The target is the regulatory protein RecX from Pseudomonadaceae.

Target sequence: MSAVLDTPVAIRRTAMDLLARREHGRVELTRKLRQRGASDELIEPELDRLAEEGLLSEARYLESFIRYRSGSGYGPARIREELGQRGLARADIEQALRESEVDWAERMRDVWQRKFAGQRPQDRAAVPSRPDFSLTGASPWI

Starting nanobody, numbered sequentially along the chain: QVQLQESGGGLVQAGGSLRLSCAASGNPFGLLRMGWYRQAPGKEREFVAAIINEGYTSYADSVKGRFTISRDNAKNTVYLQMNSLKPEDTAVYYCASFGPAYWGQGTQVTVSS

The two are predicted to dock like this:
Amino acid sequence: MSAVLDTPVAIRRTAMDLLARREHGRVELTRKLRQRGASDELIEPELDRLAEEGLLSEARYLESFIRYRSGSGYGPARIREELGQRGLARADIEQALRESEVDWAERMRDVWQRKFAGQRPQDRAAVPSRPDFSLTGASPWI
Amino acid sequence: QVQLQESGGGLVQAGGSLRLSCAASGNPFGLLRMGWYRQAPGKEREFVAAIINEGYTSYADSVKGRFTISRDNAKNTVYLQMNSLKPEDTAVYYCASFGPAYWGQGTQVTVSS
């Protein structure tokens, strides 16, 4: 196992490495630092500093997650549930959904029009969003 | 909102070098984290390098020591200097920002033996 994170410098370096790979929410980043041996007493001040510097941003995390999951074919109800489970505040989730570039109304109208026009999507109608990219290949948000 | 434009790809012989550029515009917080990813034919896209702020960098193990990411904040541009290129570096290279959430359209890098 890797080194125990028992100094502010080591915690910051580890947090920055994680944030370089992708955005994180605070709950997730705290969990990863704990798993690497950091105590909450040392984690909390470093994450506060990173948040003040704009390097840790739940607003950016929310926008990125929503964009990724909607591109994978998930609707706002499922996205809302998943973000809540990850410790994001409900008010922030709702604001991020309102501000997203995803046209939820157009998506709903498209589904409604297909249903009433008698047309069905192909046999695999659940063919999702355009899965052009995978961030890691194994798990998009590890 | 962030918009990204890549350039600098092409055909190069093994052992050679290329420099990719990514011009970015949009929300300053969306540009705080910039990175490069690549996707070879038939493979999943993989992380290559990222830079946070002015100087914190991270690299995939497969490119450490050969690739260098840098940024010029005055030009809102991120660079990937690729040295000692190998045929396995052949891929479409994508610039990405945010978490990532915004992607460029990609630039082809082909390394011939």

All structures and changes in binding described here are computed, not measured.

## Design 1: Y56L

Y56L appears highly detrimental to predicted binding. In the starting design, Tyr56 of CDR2 lies against target Met16 and Asp17 and hydrogen-bonds to Asp17. Leucine is hydrophobic but has neither the ring nor the hydroxyl, so it probably cannot serve this mixed nonpolar and acidic patch. The variant cannot be placed reliably on the target, and Tyr56 stays.

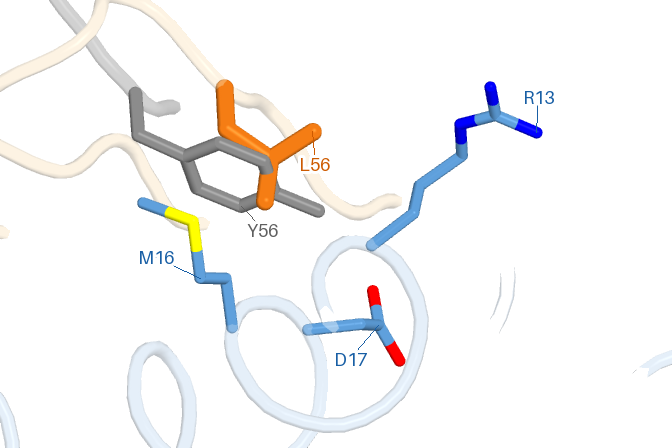
Y56L near target Arg13, Met16 and Asp17, with the old side chain in gray, the new one in orange and target residues in blue. The close-ups each come from a single predicted structure, whose polar contacts are dashed; the text counts only contacts that most of the models share.

## Design 2: G99L

G99L lowers the predicted affinity. Gly99 in CDR3 binds through its main chain, which hydrogen-bonds to the backbone of target Glu23 and to target Ser64. A leucine side chain may crowd this close approach or disfavor the loop shape it requires, although the variant's binding mode is too uncertain to confirm either. Glycine is retained.

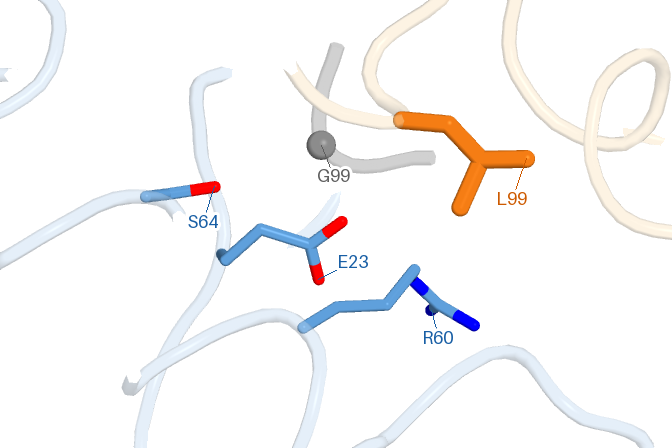
G99L with target Glu23, Arg60 and Ser64.

## Design 3: N53G

Carrying N53G, the binder is predicted to interact more strongly with the target than the running best does. Asn53 in CDR2 rests against target Leu55, whereas glycine only grazes it. Elsewhere, binder Phe98 gains contact with target Glu23, and binder Gly99 loses its hydrogen bond to target Ser64. Removing a polar amide from beside a hydrophobic residue, or letting the loop relax, might account for the gain. This design becomes the running best.

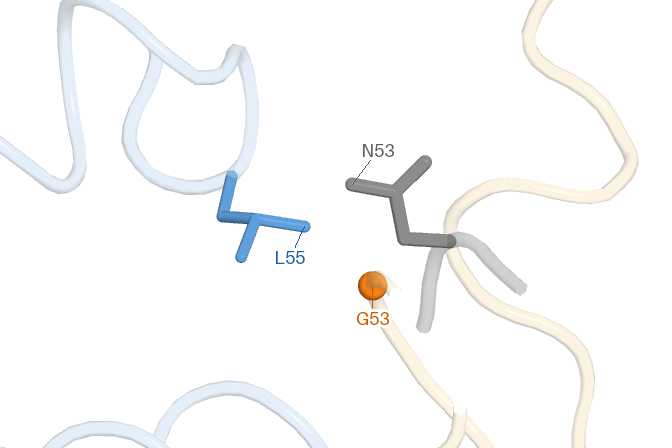
N53G beside target Leu55.

## Design 4: R33L

With R33L, predicted affinity is severely compromised. In the running best, Arg33 of CDR1 hydrogen-bonds to the backbone of target Leu19 and sits near the like charge of target Arg60. Leucine removes that possible repulsion but cannot donate a side-chain hydrogen bond, and no dependable complex emerges. The bond seems to matter more than the repulsion, and Arg33 is kept.

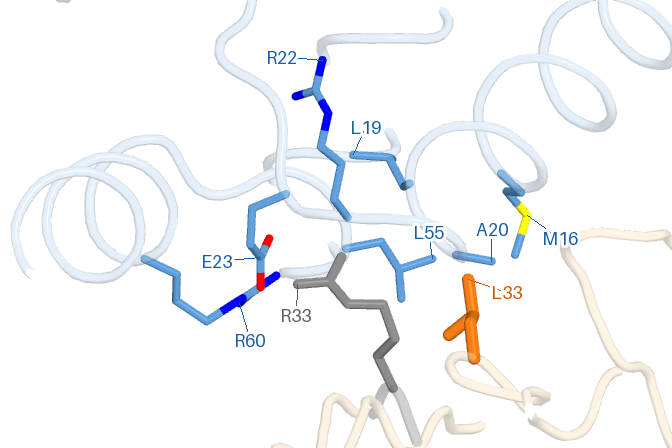
R33L with surrounding target residues, including Leu19, Ala20 and Arg60.

## Design 5: P100G

For P100G, the model indicates impaired binding. Pro100 in CDR3 only brushes target Ser64, and glycine makes no consistent contact. The binder also repositions, with its Arg33 gaining nonpolar contact with target Leu19 as its Ile52 loses it. Since proline contributes so little directly, its value may lie in restraining the loop, which glycine would loosen. The substitution is discarded.

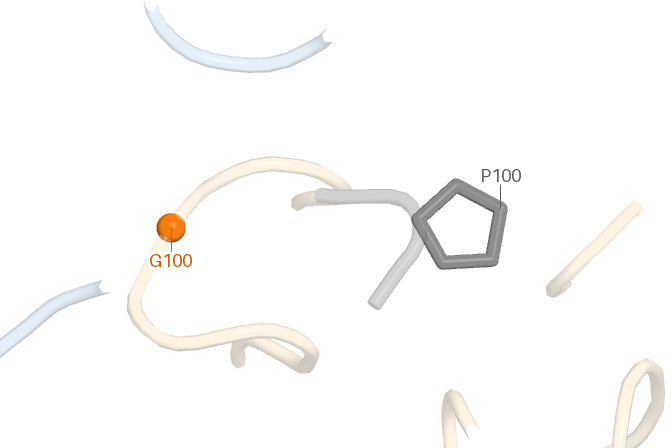
P100G, with the old binder superimposed on the new pose and no target residue near enough to draw.

## Design 6: F29S

The F29S variant is expected to bind far more weakly than the running best. Phe29 in CDR1 touches target Arg60 in the starting design but has no persistent target contact in the running best. The serine variant yields no trustworthy placement, and the contacts do not explain the loss. The running best is unchanged.

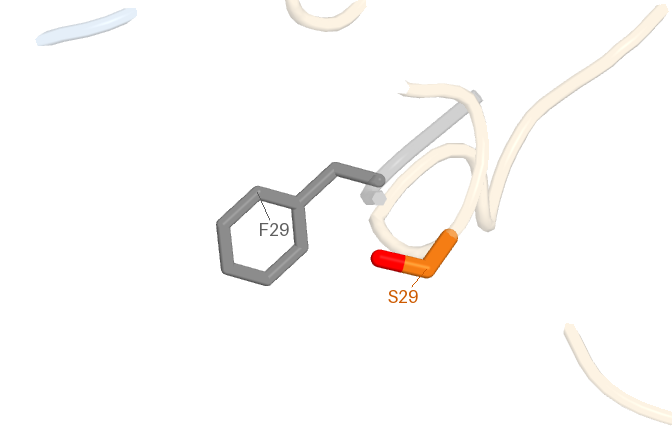
F29S, with the variant overlaid on the earlier design's pose and no target residue within drawing range.

## Design 7: F98L

F98L appears inconsequential for predicted binding. Phe98 in CDR3 lies against target Glu23, while leucine instead meets target Arg60 and Glu63. One set of contacts with long, charged side chains replaces another, suggesting that an aromatic ring is not essential here. With no clear gain, Phe98 remains.

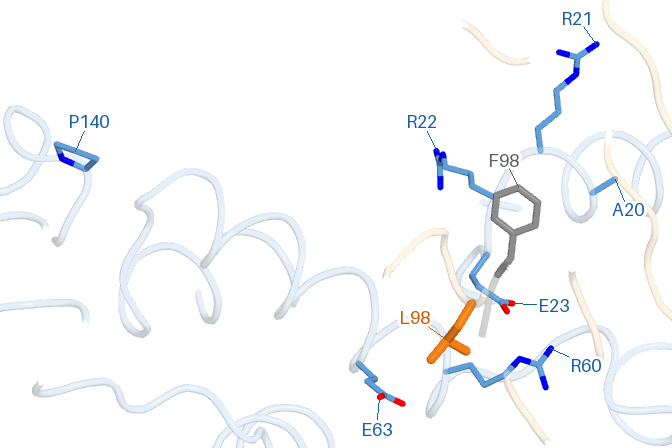
F98L among target residues including Glu23, Arg60 and Glu63.

## Design 8: Y56N, F98Y, P100V, Y102L

Together, Y56N, F98Y, P100V and Y102L sharply lower the predicted affinity. In the running best, binder Tyr56 contacts target Met16, while CDR3 residues Phe98, Pro100 and Tyr102 meet target Glu23, Ser64 (lightly) and Arg67, respectively. The variant gives up two tyrosine rings and the proline, and its position on the target is unresolved. Earlier losses at positions 56 and 100 make those changes plausible causes, but none is isolated, and none is kept.

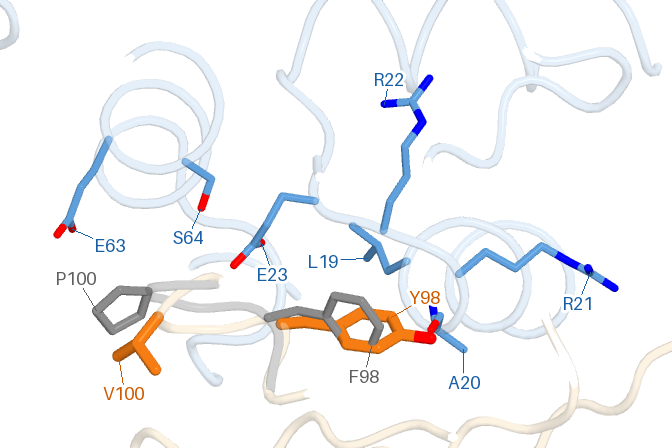
F98Y and P100V near target Glu23, Glu63 and Ser64, with the variant overlaid on the earlier design's pose.

## Design 9: P28T, F29S, S58N, F98N

Carrying P28T, F29S, S58N and F98N, the binder forms a stronger predicted interaction than the running best. In CDR2, Ser58 only skims target Asp17, Ala20 and Arg21. The longer Asn58, whose amide can both donate and accept, hydrogen-bonds to Asp17 and Arg21 and rests on Ala20. Binder position 98 trades target Glu23 for Arg60, while positions 28 and 29 make no lasting contact before or after.

The binder settles differently, adding a hydrogen bond from its Tyr59 backbone to target Arg21 and contacts from its Leu32 and Tyr102 to target Gly54 and Glu63, respectively. Asn58 offers an attractive explanation, but the credit belongs to the set. All four substitutions are carried forward, including F29S, which was unfavorable alone.

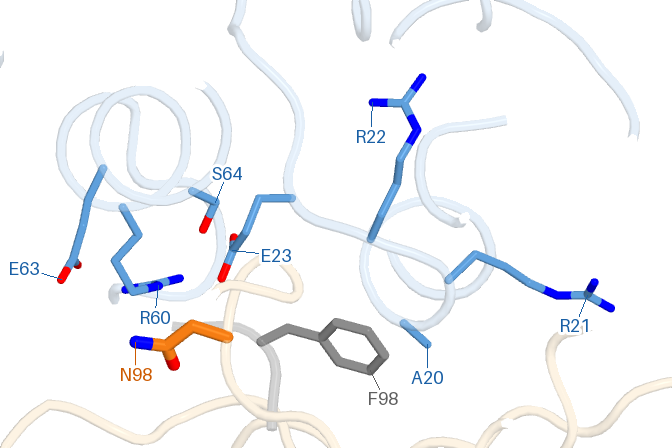
F98N among target residues including Glu23, Arg60 and Glu63.

## Design 10: L32I, N58S, N98L, P100G

With L32I, N58S, N98L and P100G, predicted affinity is heavily compromised. In CDR1, Ile32 keeps leucine's contact with target Gly54 but exchanges Arg60 for Leu55. Binder Ser58 still bonds to target Asp17 but loses Ala20 and Arg21. Binder Leu98 stays against target Arg60, and Gly100 gains a backbone hydrogen bond to target Arg67.

In the altered pose, binder Arg33 forms a salt bridge with target Glu23 but loses its bonds to the Ala20 and Arg21 backbone. Binder Gly99 also loses its backbone pairing with Glu23. The new polar contacts apparently fail to compensate, and the set is dropped.

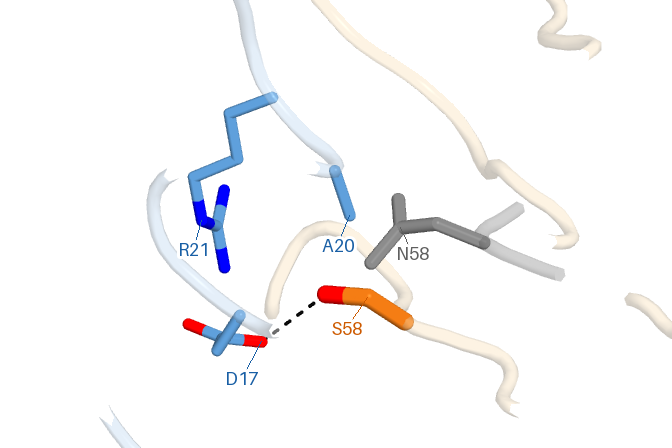
N58S with target Asp17, Ala20 and Arg21.

## Design 11: R33L

For R33L on the current running best, the model indicates greatly impaired binding. Binder Arg33 now hydrogen-bonds to the backbone of target Ala20 and Arg21 and lies along Ala20, Arg21 and Arg22. Leucine still touches Ala20 and Arg22 but makes neither bond, and binder Tyr59 loses its bond to Arg21. Nonpolar contact alone seems insufficient where a target helix ends and exposes backbone carbonyls. Arginine stays.

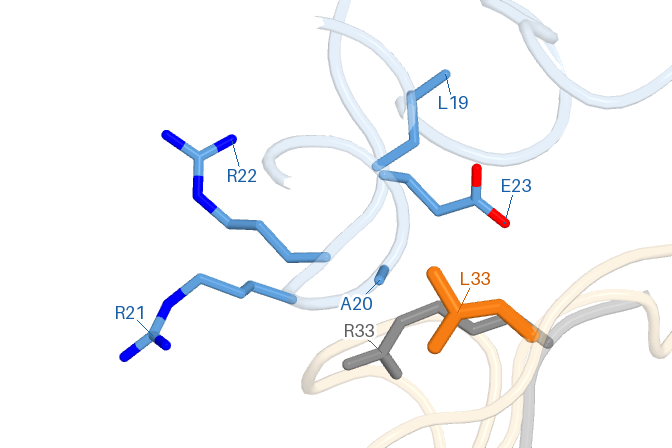
R33L beside target Leu19 through Glu23.

## Design 12: P100W

The P100W variant is expected to bind much more weakly than the running best. Binder Pro100 lightly touches target Arg22, Ser64 and Trp141, whereas tryptophan presses against Arg22, Ser64 and Asp132. The binder moves, its Gly99 loses the backbone bond to target Glu23, and its Tyr102 leaves target Glu63 and Arg67. The large indole probably gains contact at the cost of displacing CDR3. Proline is retained.

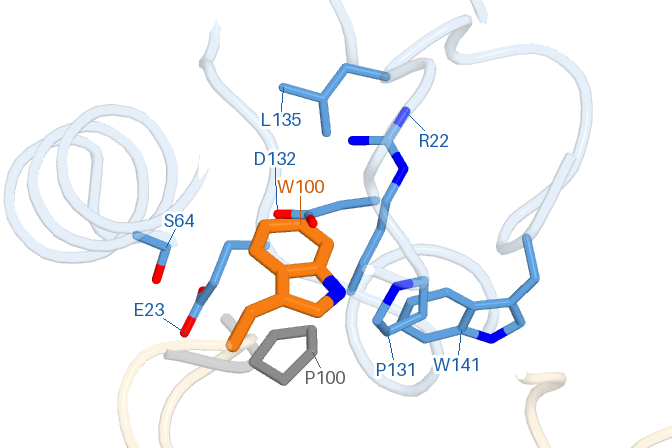
P100W with target residues including Arg22, Ser64, Asp132 and Trp141.

## Design 13: L32Y, R33F, Y56E, G99H

The combination of L32Y, R33F, Y56E and G99H appears highly detrimental to predicted binding. Binder Leu32 contacts target Gly54 and Arg60, and the other three residues all supply hydrogen bonds, with Tyr56 now reaching the backbone of target Arg13 as well as Asp17. Phenylalanine cannot reproduce the bonds of Arg33, glutamate would bring a negative charge near target Asp17, and histidine adds bulk where Gly99 approaches the target backbone. No credible complex is available to separate these possibilities, and the set is discarded.

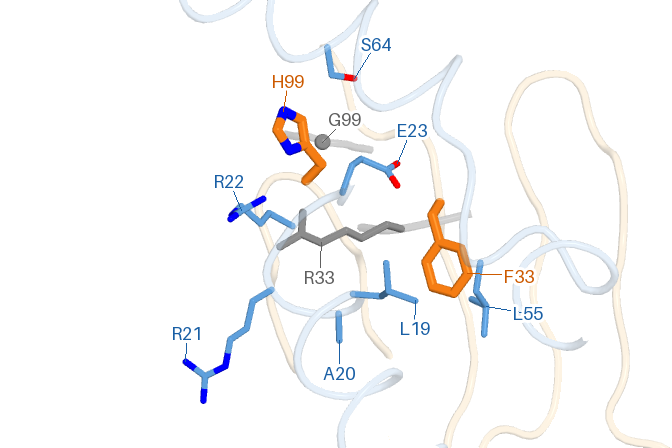
R33F and G99H with target Leu19 through Glu23, Leu55 and Ser64.

## Design 14: L32V

L32V raises the predicted affinity. Binder Leu32 touches target Gly54 and Arg60, while the shorter valine keeps only Arg60. A compact, branched side chain may fit more easily beside the arginine or steady CDR1 next to binder Arg33, but the contacts alone do not account for the gain. This design becomes the running best.

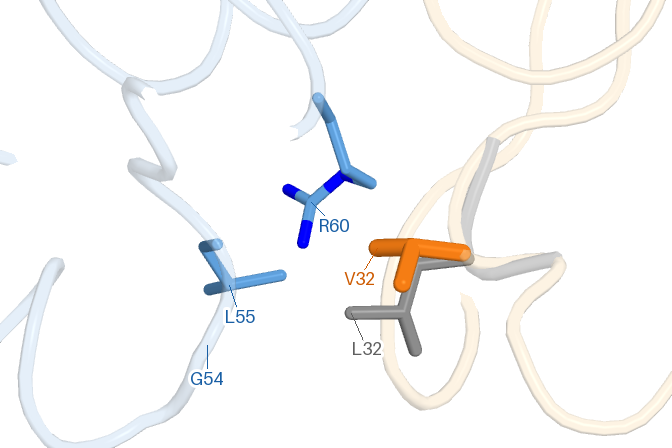
L32V with target Gly54, Leu55 and Arg60.

## Design 15: R33V

Carrying R33V, the binder forms a far weaker predicted interaction than the running best. Valine touches only target Ala20, giving up arginine's contacts with Arg21 and Arg22 and its backbone hydrogen bonds. Binder Gly99 also loses its bond to target Ser64. As with leucine, the likely problem is a lack of both reach and hydrogen-bond donors. Arg33 is kept.

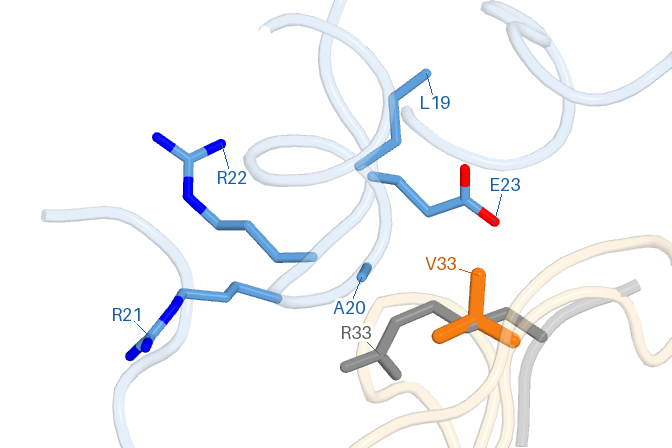
R33V beside target Leu19 through Glu23.

## Design 16: V32R, R33K, P100G, Y102W

With V32R, R33K, P100G and Y102W, predicted affinity is severely compromised. Binder Arg32 still touches target Arg60 but brings a like charge. Binder Lys33 bonds to the backbone of target Leu19 and Arg22 instead of Ala20 and Arg21, forms a salt bridge with Glu23, and also lies near Arg60. Binder Gly100 retains little of proline's contact with target Pro140, and Trp102 keeps target Arg67 but loses tyrosine's hydrogen bond to Glu63.

Framework Arg45 and Trp103 gain contacts with target Pro131 and Phe133, respectively, but binder Gly99 loses both its hydrogen bonds. Charge repulsion and a disturbed CDR3 may each contribute, and the set is not adopted.

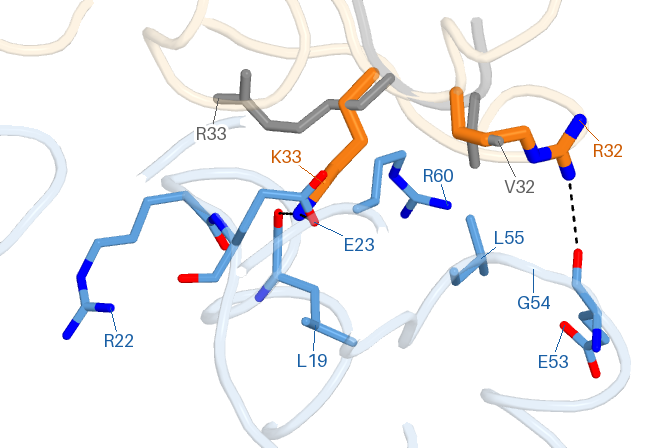
R33K and V32R with target residues including Leu19, Arg22, Glu23 and Arg60.

## The best design and what RecX favors

Design 14 is the best overall. It carries P28T, F29S, L32V, N53G, S58N and F98N, has a confidently modelled interface, and is predicted to bind far better than the starting nanobody.

Final sequence: QVQLQESGGGLVQAGGSLRLSCAASGNTSGLVRMGWYRQAPGKEREFVAAIIGEGYTNYADSVKGRFTISRDNAKNTVYLQMNSLKPEDTAVYYCASNGPAYWGQGTQVTVSS

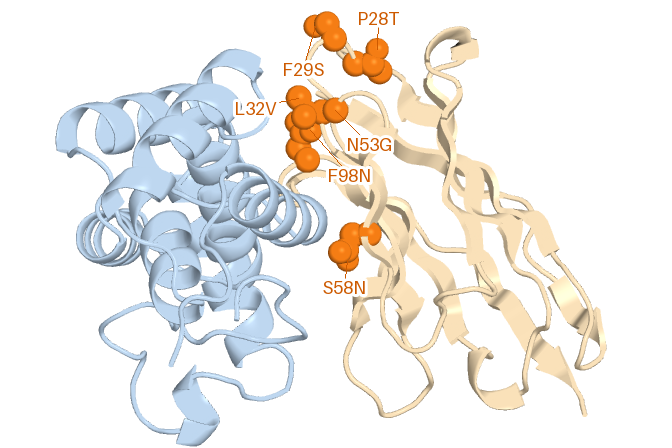
The final complex, with the target in pale blue, the binder in pale orange and side chains that differ from the start as orange spheres.

The predictions favor a binder that hydrogen-bonds to the target segment from Asp17 to Glu23. Arginine at binder position 33 engages the Ala20 and Arg21 backbone, and tyrosine at 56 covers Met16 while bonding to Asp17. Asparagine at 58 bridges Asp17 and Arg21, although its benefit is never tested alone. Binder Tyr37, Phe47, Ala50, Ile52 and Tyr59 complete this surface and are not varied.

In CDR3, the predictions favor glycine at 99 for main-chain bonds to target Glu23 and Ser64, and proline at 100, probably for loop shape. Binder Tyr102 contacts target Glu63 and Arg67, but is replaced only in combinations. Position 98 is more tolerant, and small residues are preferred at 32 (valine) and 53 (glycine).

The predictions disfavor hydrophobic replacements at binder position 33, loss of the tyrosine at 56, bulk at 99, and either glycine or tryptophan at 100. Above all, they weigh against new side-chain contacts that come at the expense of the backbone hydrogen bonds made by binder Arg33 and Gly99.